# A minibinder against a DUF2911 domain

The starting design was a helical minibinder of 67 residues, directed at a DUF2911 domain-containing protein from Acidobacteriota.

Target: MRTLTSLAGLVCLFSVASFAQDSQTAYCDFTDGGEVSMRYNPTVKDEPRNGRVWSPGITLFVQVPLKLGGREIPLGAYTVLMIPDKKNWTLIVSKNVTSGAQYNAAEDVARAPMEIGEIPEATKQLQLAFAHMSAKQCSLRVYYQKTGAFVDFLEQ

Starting design: MVDFEFYKKKLDKKLFDKALEIYDENGKFSIRELERFIENNPEYEKRYPKIVLYFIEFFEELKKERQ

Predicted starting complex, target first:
């Protein structure tokens, strides 16, 4: 008596699971209808280190002229980076949005200090939000682990 | 005038047609509409920042022509 082991046709339906990177967008809609937004992935792959440029993959989209740190930011798309530190953080706006590009300080269009504070509940994911401060002013809030970092963008 | 051939080349036909659709429906660039489109067309994910840049520029030129 022979047992035929039939290869069960294991039809694995291969969904190519594109890793659903749950990209998020934070929006600031100014009173006049102008819009600024930031797209990011809440999953942090490279951890921030004090004194070093941190590039978590944030893109800034500017649809009205902005000011940050005394510098104008024209309409366009930019990479956002930060330098963490114990006293404050630094926000960096760079004009290079090429995928995989290394940070180059010569491409900075603006820098501004960020005020920091300890948040009540640490986050495991990066969270960005805008708070409307006035008709032409949005406060960017960056939350990660126990730190909140804040900086204002002005329309015009 | 707006150089449609320039944007068609920079975006490709599928993205250019989507830009015109968004403009016709909203009269302005809706990043939320583009985001929904990209979710269904993941081949564009690596190009997304540059795609948005060209959308911003294209819509600015369209807006200026309508003034």
């Amino acid at each position: 008596m022979r047992t035929l082991t039939s290869l069960a046709g294991l039809v694995c339906l291969f969904s190519v699971a594109s890793f659903a990177q749950d990209s998020q967008t934070a929006y600031c809609d100014f009173t006049d209808g102008g819009e600024v937004s930031m797209r990011y992935n809440p999953t942090v792959k490279d951890e921030p280190r004090n004194g070093r440029v941190w590039s978590p993959g944030i893109t800034l989209f500017v649809q009205v002229p902005l000011k940050l740190g005394g510098r104008e930011i024209p309409l366009g798309a930019y990479t956002v980076l930060m330098i963490p530190d114990k006293k404050n953080w630094t926000l960096i706006v760079s004009k290079n949005v090429t995928s995989g590009a290394q940070y180059n300080a010569a491409e900075d269009v603006a820098r501004a200090p960020m005020e920091i504070g300890e948040i009540p509940e640490a986050t495991k994911q990066l969270q960005l939000a805008f708070a409307h401060m006035s008709a032409k002013q949005c406060s960017l809030r960056v939350y990660y682990q126990k730190t909140g970092a804040f900086v204002d963008f002005l329309e015009q | 005038m707006v150089d449609f051939e320039f944007y068609k080349k920079k975006l490709d036909k599928k993205l250019f047609d989507k830009a015109l659709e968004i403009y016709d429906e909203n009269g302005k660039f809706s990043i939320r509409e583009l985001e929904r489109f990209i979710e269904n067309n993941p081949e564009y994910e690596k190009r997304y920042p540059k795609i948005v840049l060209y959308f911003i520029e294209f819509f600015e030129e369209l807006k200026k022509e309508r003034q």

Binder helix 3 lay across strands bearing the target's Tyr27 and Phe61, while helix 4 ran from target Arg39 over Phe61 toward Leu75. All structures and binding outcomes were computed, not measured. Each mutant was built on, and compared with, the best design so far, called the reference.

## Helix 4 and the connecting loops

The first mutant had alanine in place of binder Pro49, which touched target Thr59 and Val97. It was predicted to outbind the starting design and became the reference. Ala49 rested against target Phe61 and Val97, so a small, helix-friendly residue probably seated better here.

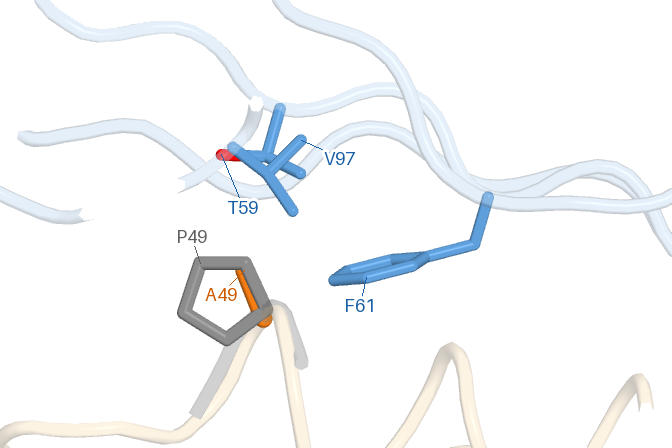
Alanine in place of Pro49 near target Thr59, Phe61 and Val97, with the old side chain gray, the new one orange and target residues blue. In every panel, a dashed line is a polar contact in that particular model; only those that persist from model to model count as bonds in the text.

The next binder had asparagine in place of Ser30, tyrosine in place of Glu45 and alanine in place of Ile56. Ser30 grazed target Glu35, Glu45 now lacked a steady partner, and Ile56 covered target Gln63, Leu75 and Gly76. These mutations shifted predicted binding sharply for the worse, leaving no reliable pose. Losing the bulk of Ile56 was a plausible but unisolated cause.

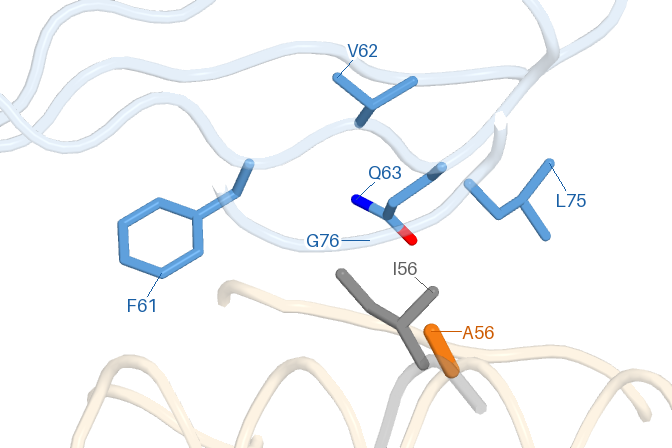
Alanine in place of Ile56, near target Phe61, Gln63 and Leu75.

Glycine was put in place of binder Lys50, which lay against target Val97 and Thr98. Predicted binding was greatly diminished. Gly50 made no lasting contact, and neighbouring Ala49 left target Val97; glycine may also have loosened the helix.

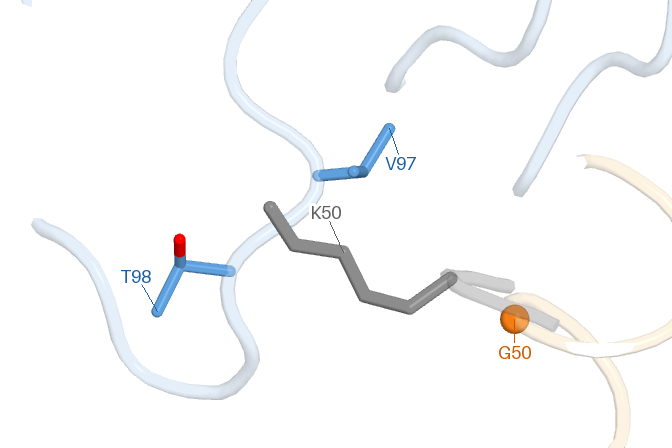
Glycine in place of Lys50, beside target Val97 and Thr98.

Glutamate was tried in place of binder Leu53, which touched target Gly76 and Ala77. The modelled hold was stronger, and this mutant became the reference. Glu53 kept the Ala77 contact. Later models showed it paired with target Lys95, a possible explanation for the gain.

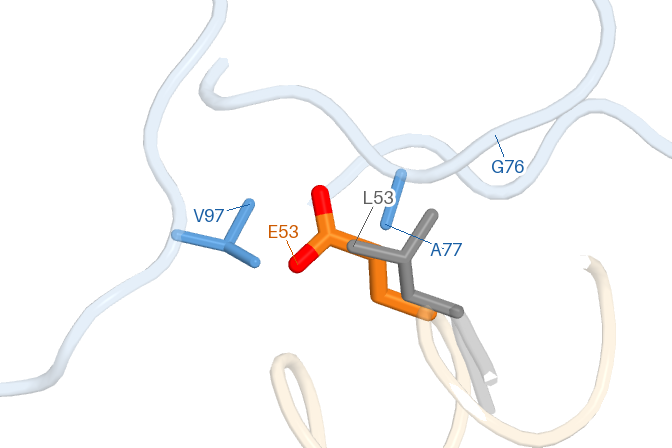
Glutamate in place of Leu53, near target Gly76, Ala77 and Val97.

## Loop residues and the flanks of the interface

Alanine went in place of binder Phe29, which leaned on target Gln63. In the modelled complex, this mutant seemed a weaker binder. Ala29 scarcely reached Gln63, and binder Glu35 lost its bonds to target Thr25 and Arg39, suggesting a shift of helix 3.

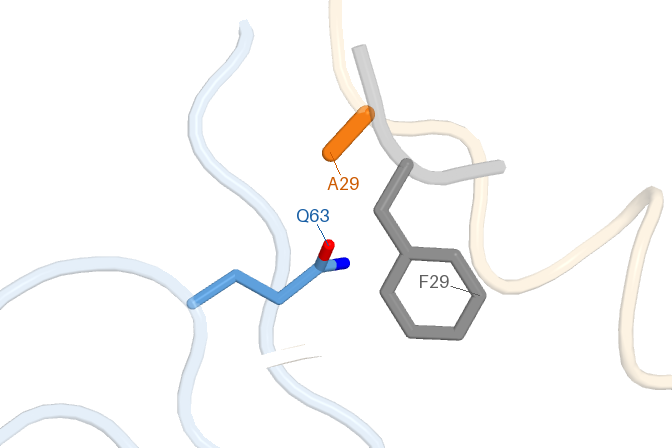
Alanine in place of Phe29, beside target Gln63.

Serine was put in place of binder Met1, which had no regular target contact. The predicted hold was neither firmer nor looser, and the reference stood. Ser1 likewise stayed clear of the interface.

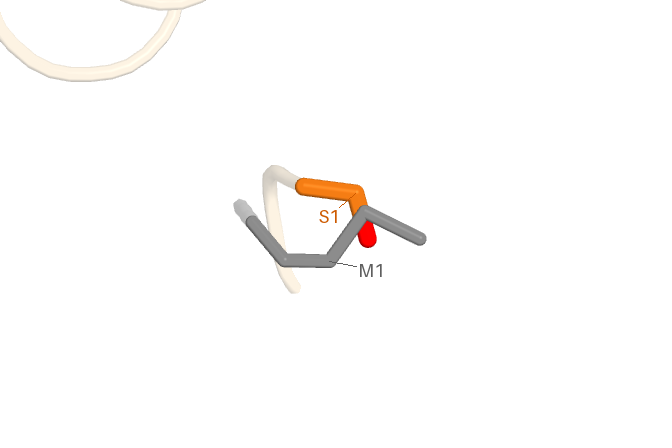
Serine in place of Met1, with no target residue close enough to draw.

With phenylalanine in place of binder Tyr48, which rested on target Arg39 and Phe61, the binder was predicted to match the reference, which was retained. Phe48 kept the same partners, so the hydroxyl appeared dispensable.

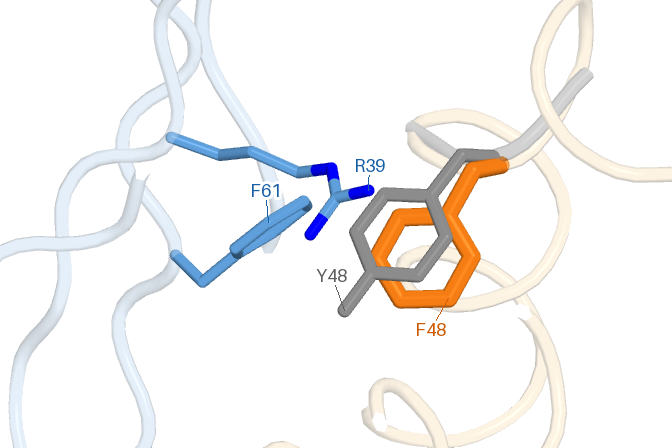
Phenylalanine in place of Tyr48, beside target Arg39 and Phe61.

Isoleucine was tried in place of binder Arg32, which touched target Tyr27 and formed salt bridges with target Asp29 and Glu35. The mutation shifted computed binding very unfavorably. Ile32 still met Tyr27, but the loss of charge pairing with this acidic patch probably hurt.

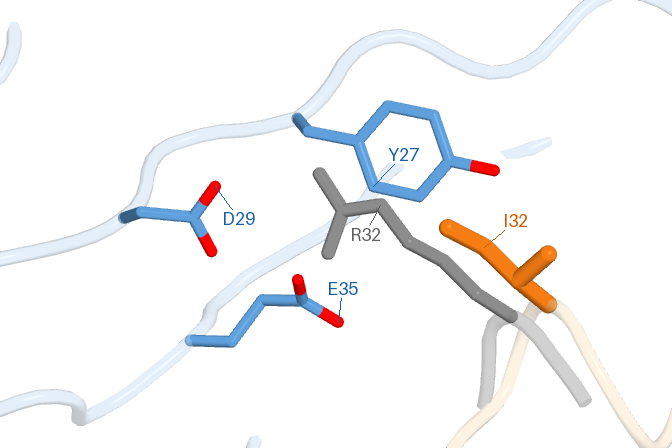
Isoleucine in place of Arg32, near target Tyr27, Asp29 and Glu35.

Leucine went in place of binder Lys50, then touching target Val97. Predicted binding was diminished. Leu50 also touched Val97, so the contacts did not explain the decline.

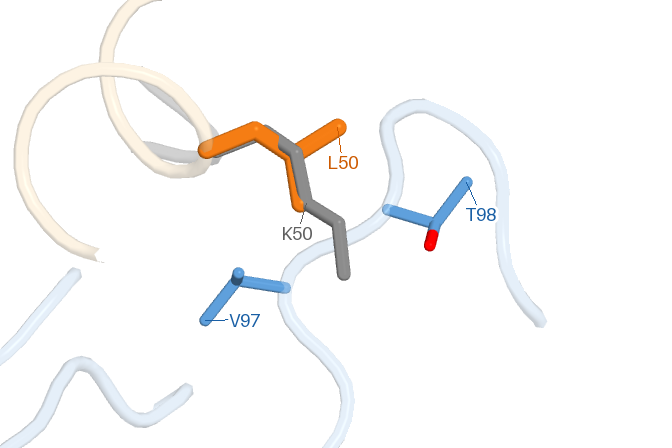
Leucine in place of Lys50, beside target Val97 and Thr98.

## Helix 3 and the target's strands

One binder combined isoleucine in place of Glu35, alanine in place of Pro42 and tryptophan in place of Tyr48. Glu35 hydrogen-bonded to target Thr25 and Tyr27 and paired with Arg39; Pro42 had no steady partner; Tyr48 met target Arg39 and Phe61. The modelled hold was much weaker. Ile35 could make none of those polar bonds, and Trp48 lost Phe61. Either loss could have contributed.

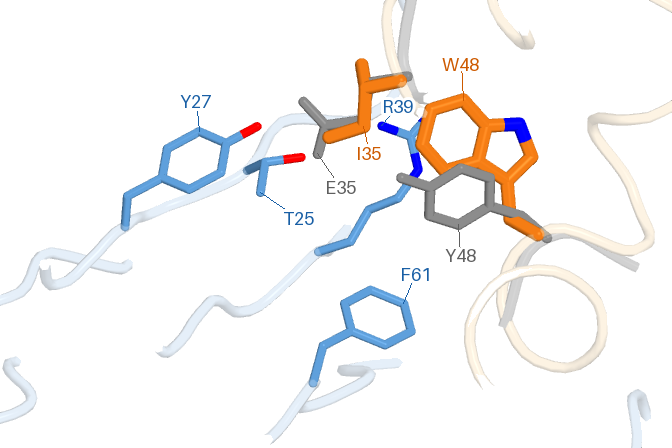
Isoleucine in place of Glu35 and tryptophan in place of Tyr48, near target Thr25, Tyr27, Arg39 and Phe61.

Another had valine in place of Ile31, valine in place of Ala49 and isoleucine in place of Glu60. Ile31 touched target Phe61, Ala49 touched target Thr59, Phe61 and Val97, and Glu60 touched target Leu75. This mutant was modelled as a far weaker binder. Val31 traded Phe61 for Tyr27, Val49 lost Val97, and Ile60 kept Leu75. The fit around Phe61 may have suffered, though no mutation was tested alone.

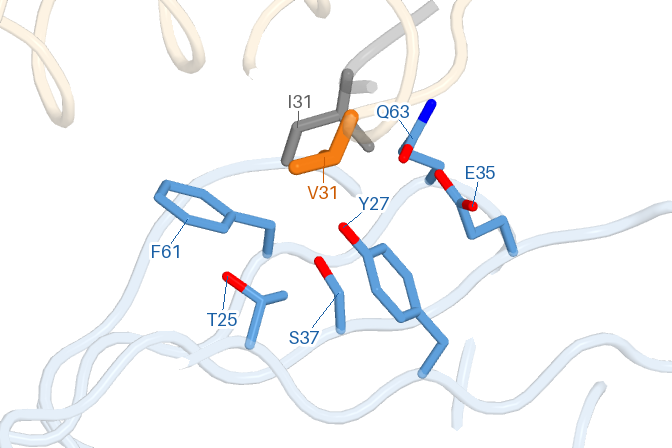
Valine in place of Ile31, near target Tyr27, Glu35 and Phe61.

The binder then received glutamine in place of Glu35, glutamine in place of Glu45 and glutamate in place of Lys50. Both original glutamates paired with target Arg39, Glu45 also bonded to target Ser23, and Lys50 touched target Val97. The predicted hold was far looser, with no dependable pose. Removing the charges facing Arg39 was one possible cause, and reversing the charge at position 50 another.

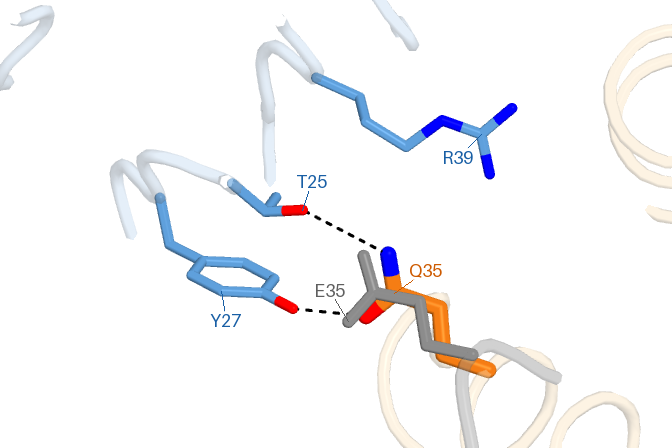
Glutamine in place of Glu35, near target Thr25, Tyr27 and Arg39.

## Around target Gln63 and Phe61

A further binder had alanine in place of Phe29, valine in place of Ile38 and phenylalanine in place of Tyr48. Phe29 touched target Gln63, Ile38 had no steady contact, and Tyr48 met target Arg39 and Phe61. It was predicted to outbind the reference and replaced it. Ala29 made a backbone hydrogen bond to Gln63, Phe48 kept its partners, and Val38 stayed off the target. Binder Lys28 paired with target Glu35, while binder Arg32 lost its salt bridges. Since neither Ala29 nor Phe48 had helped alone, the gain seemed to depend on the combination.

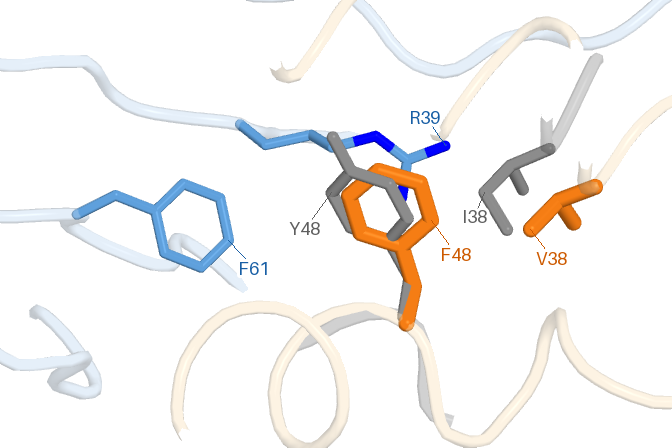
Phenylalanine in place of Tyr48 and valine in place of Ile38, with target Arg39 and Phe61.

Phenylalanine was restored in place of binder Ala29, whose backbone bonded to target Gln63. This shifted predicted binding unfavorably. The backbone bond survived, but binder Lys28 lost target Glu35 and binder Ile31 left target Tyr27. The preferred size at position 29 apparently depended on the surrounding sequence.

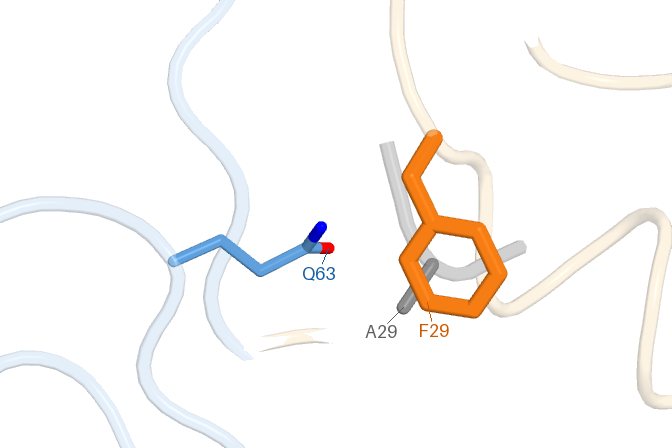
Phenylalanine in place of Ala29, beside target Gln63.

The next binder carried serine in place of Met1, leucine in place of Ile31 and phenylalanine in place of Tyr54. Only Ile31 had steady contacts, with target Tyr27 and Phe61. Computed binding was greatly diminished. Leu31 kept those partners, so the contacts offered little explanation. Ser1 had been neutral earlier, which cast suspicion on Leu31 or Phe54.

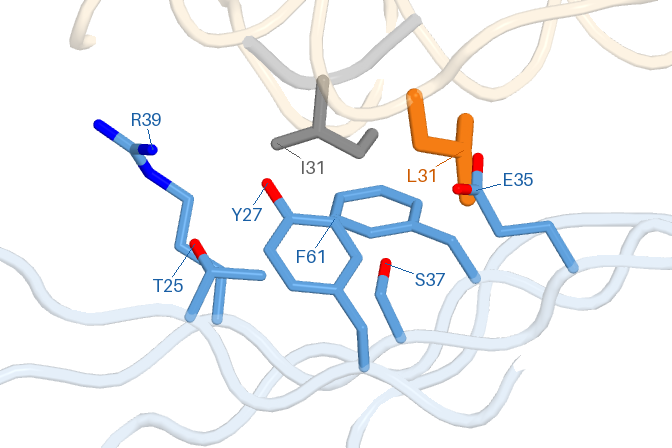
Leucine in place of Ile31, near target Tyr27 and Phe61.

Helix 4 received valine in place of Ala49, glutamate in place of Val52 and isoleucine in place of Glu53. Ala49 touched target Thr59, Phe61 and Val97; Val52 touched Phe61; Glu53 met target Ala77 and Val97 and paired with Lys95. The predicted hold was much weaker, and no trustworthy pose emerged. Crowding at position 49, a charge against Phe61 and the loss of the Lys95 pairing could each have mattered.

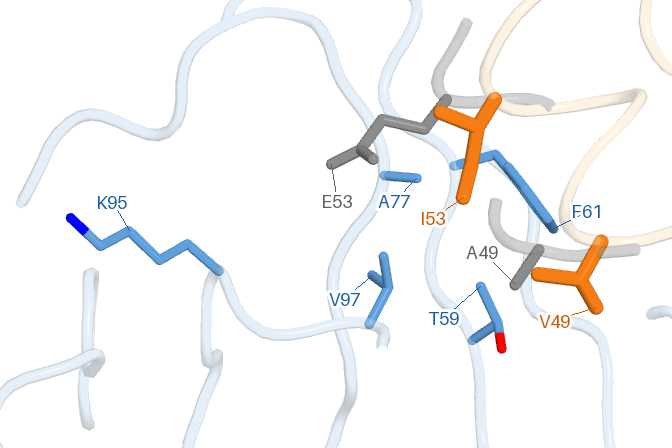
Valine in place of Ala49 and isoleucine in place of Glu53, near target Phe61, Lys95 and Val97.

Leucine was put in place of binder Lys46, which brushed target Ser99. The modelled mutant seemed no different as a binder and was not adopted. Leu46 also only grazed Ser99, suggesting a peripheral position.

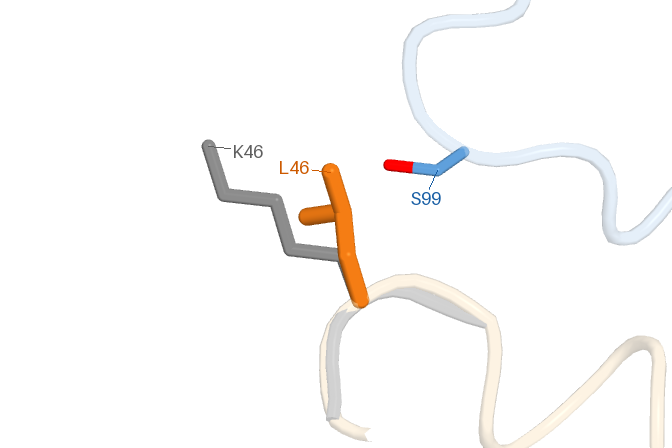
Leucine in place of Lys46 near target Ser99, with the old binder laid onto the new pose.

## What the target wants

The best design carried Ala29, Val38, Phe48, Ala49 and Glu53. It had a confidently modelled interface and was predicted to bind far better than the start.

Final design: MVDFEFYKKKLDKKLFDKALEIYDENGKASIRELERFVENNPEYEKRFAKIVEYFIEFFEELKKERQ

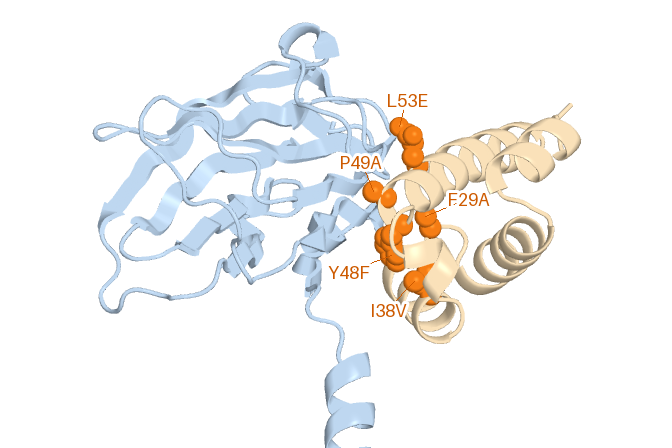
The final complex, with the target pale blue, the binder pale orange and side chains that differ from the start as orange spheres.

The predictions favored a nonpolar centre around target Phe61, formed by binder Ile31, phenylalanine or tyrosine at 48, a small Ala49 and Val52. Binder Ile56 and Glu60 extended the contact to target Leu75. Around this centre they favored complementary charges: binder Glu35 facing target Arg39, binder Glu53 near target Lys95, and binder Lys28 or Arg32 by target Glu35. Alanine at binder position 29 was favored only alongside Val38 and Phe48.

The predictions argued against glycine or leucine at binder position 50 and isoleucine at 32. More tentatively, because the evidence came from combined mutations, they disfavored uncharging binder Glu35, reshaping Ile31, enlarging positions 48 or 49, charging position 52 and shortening Ile56.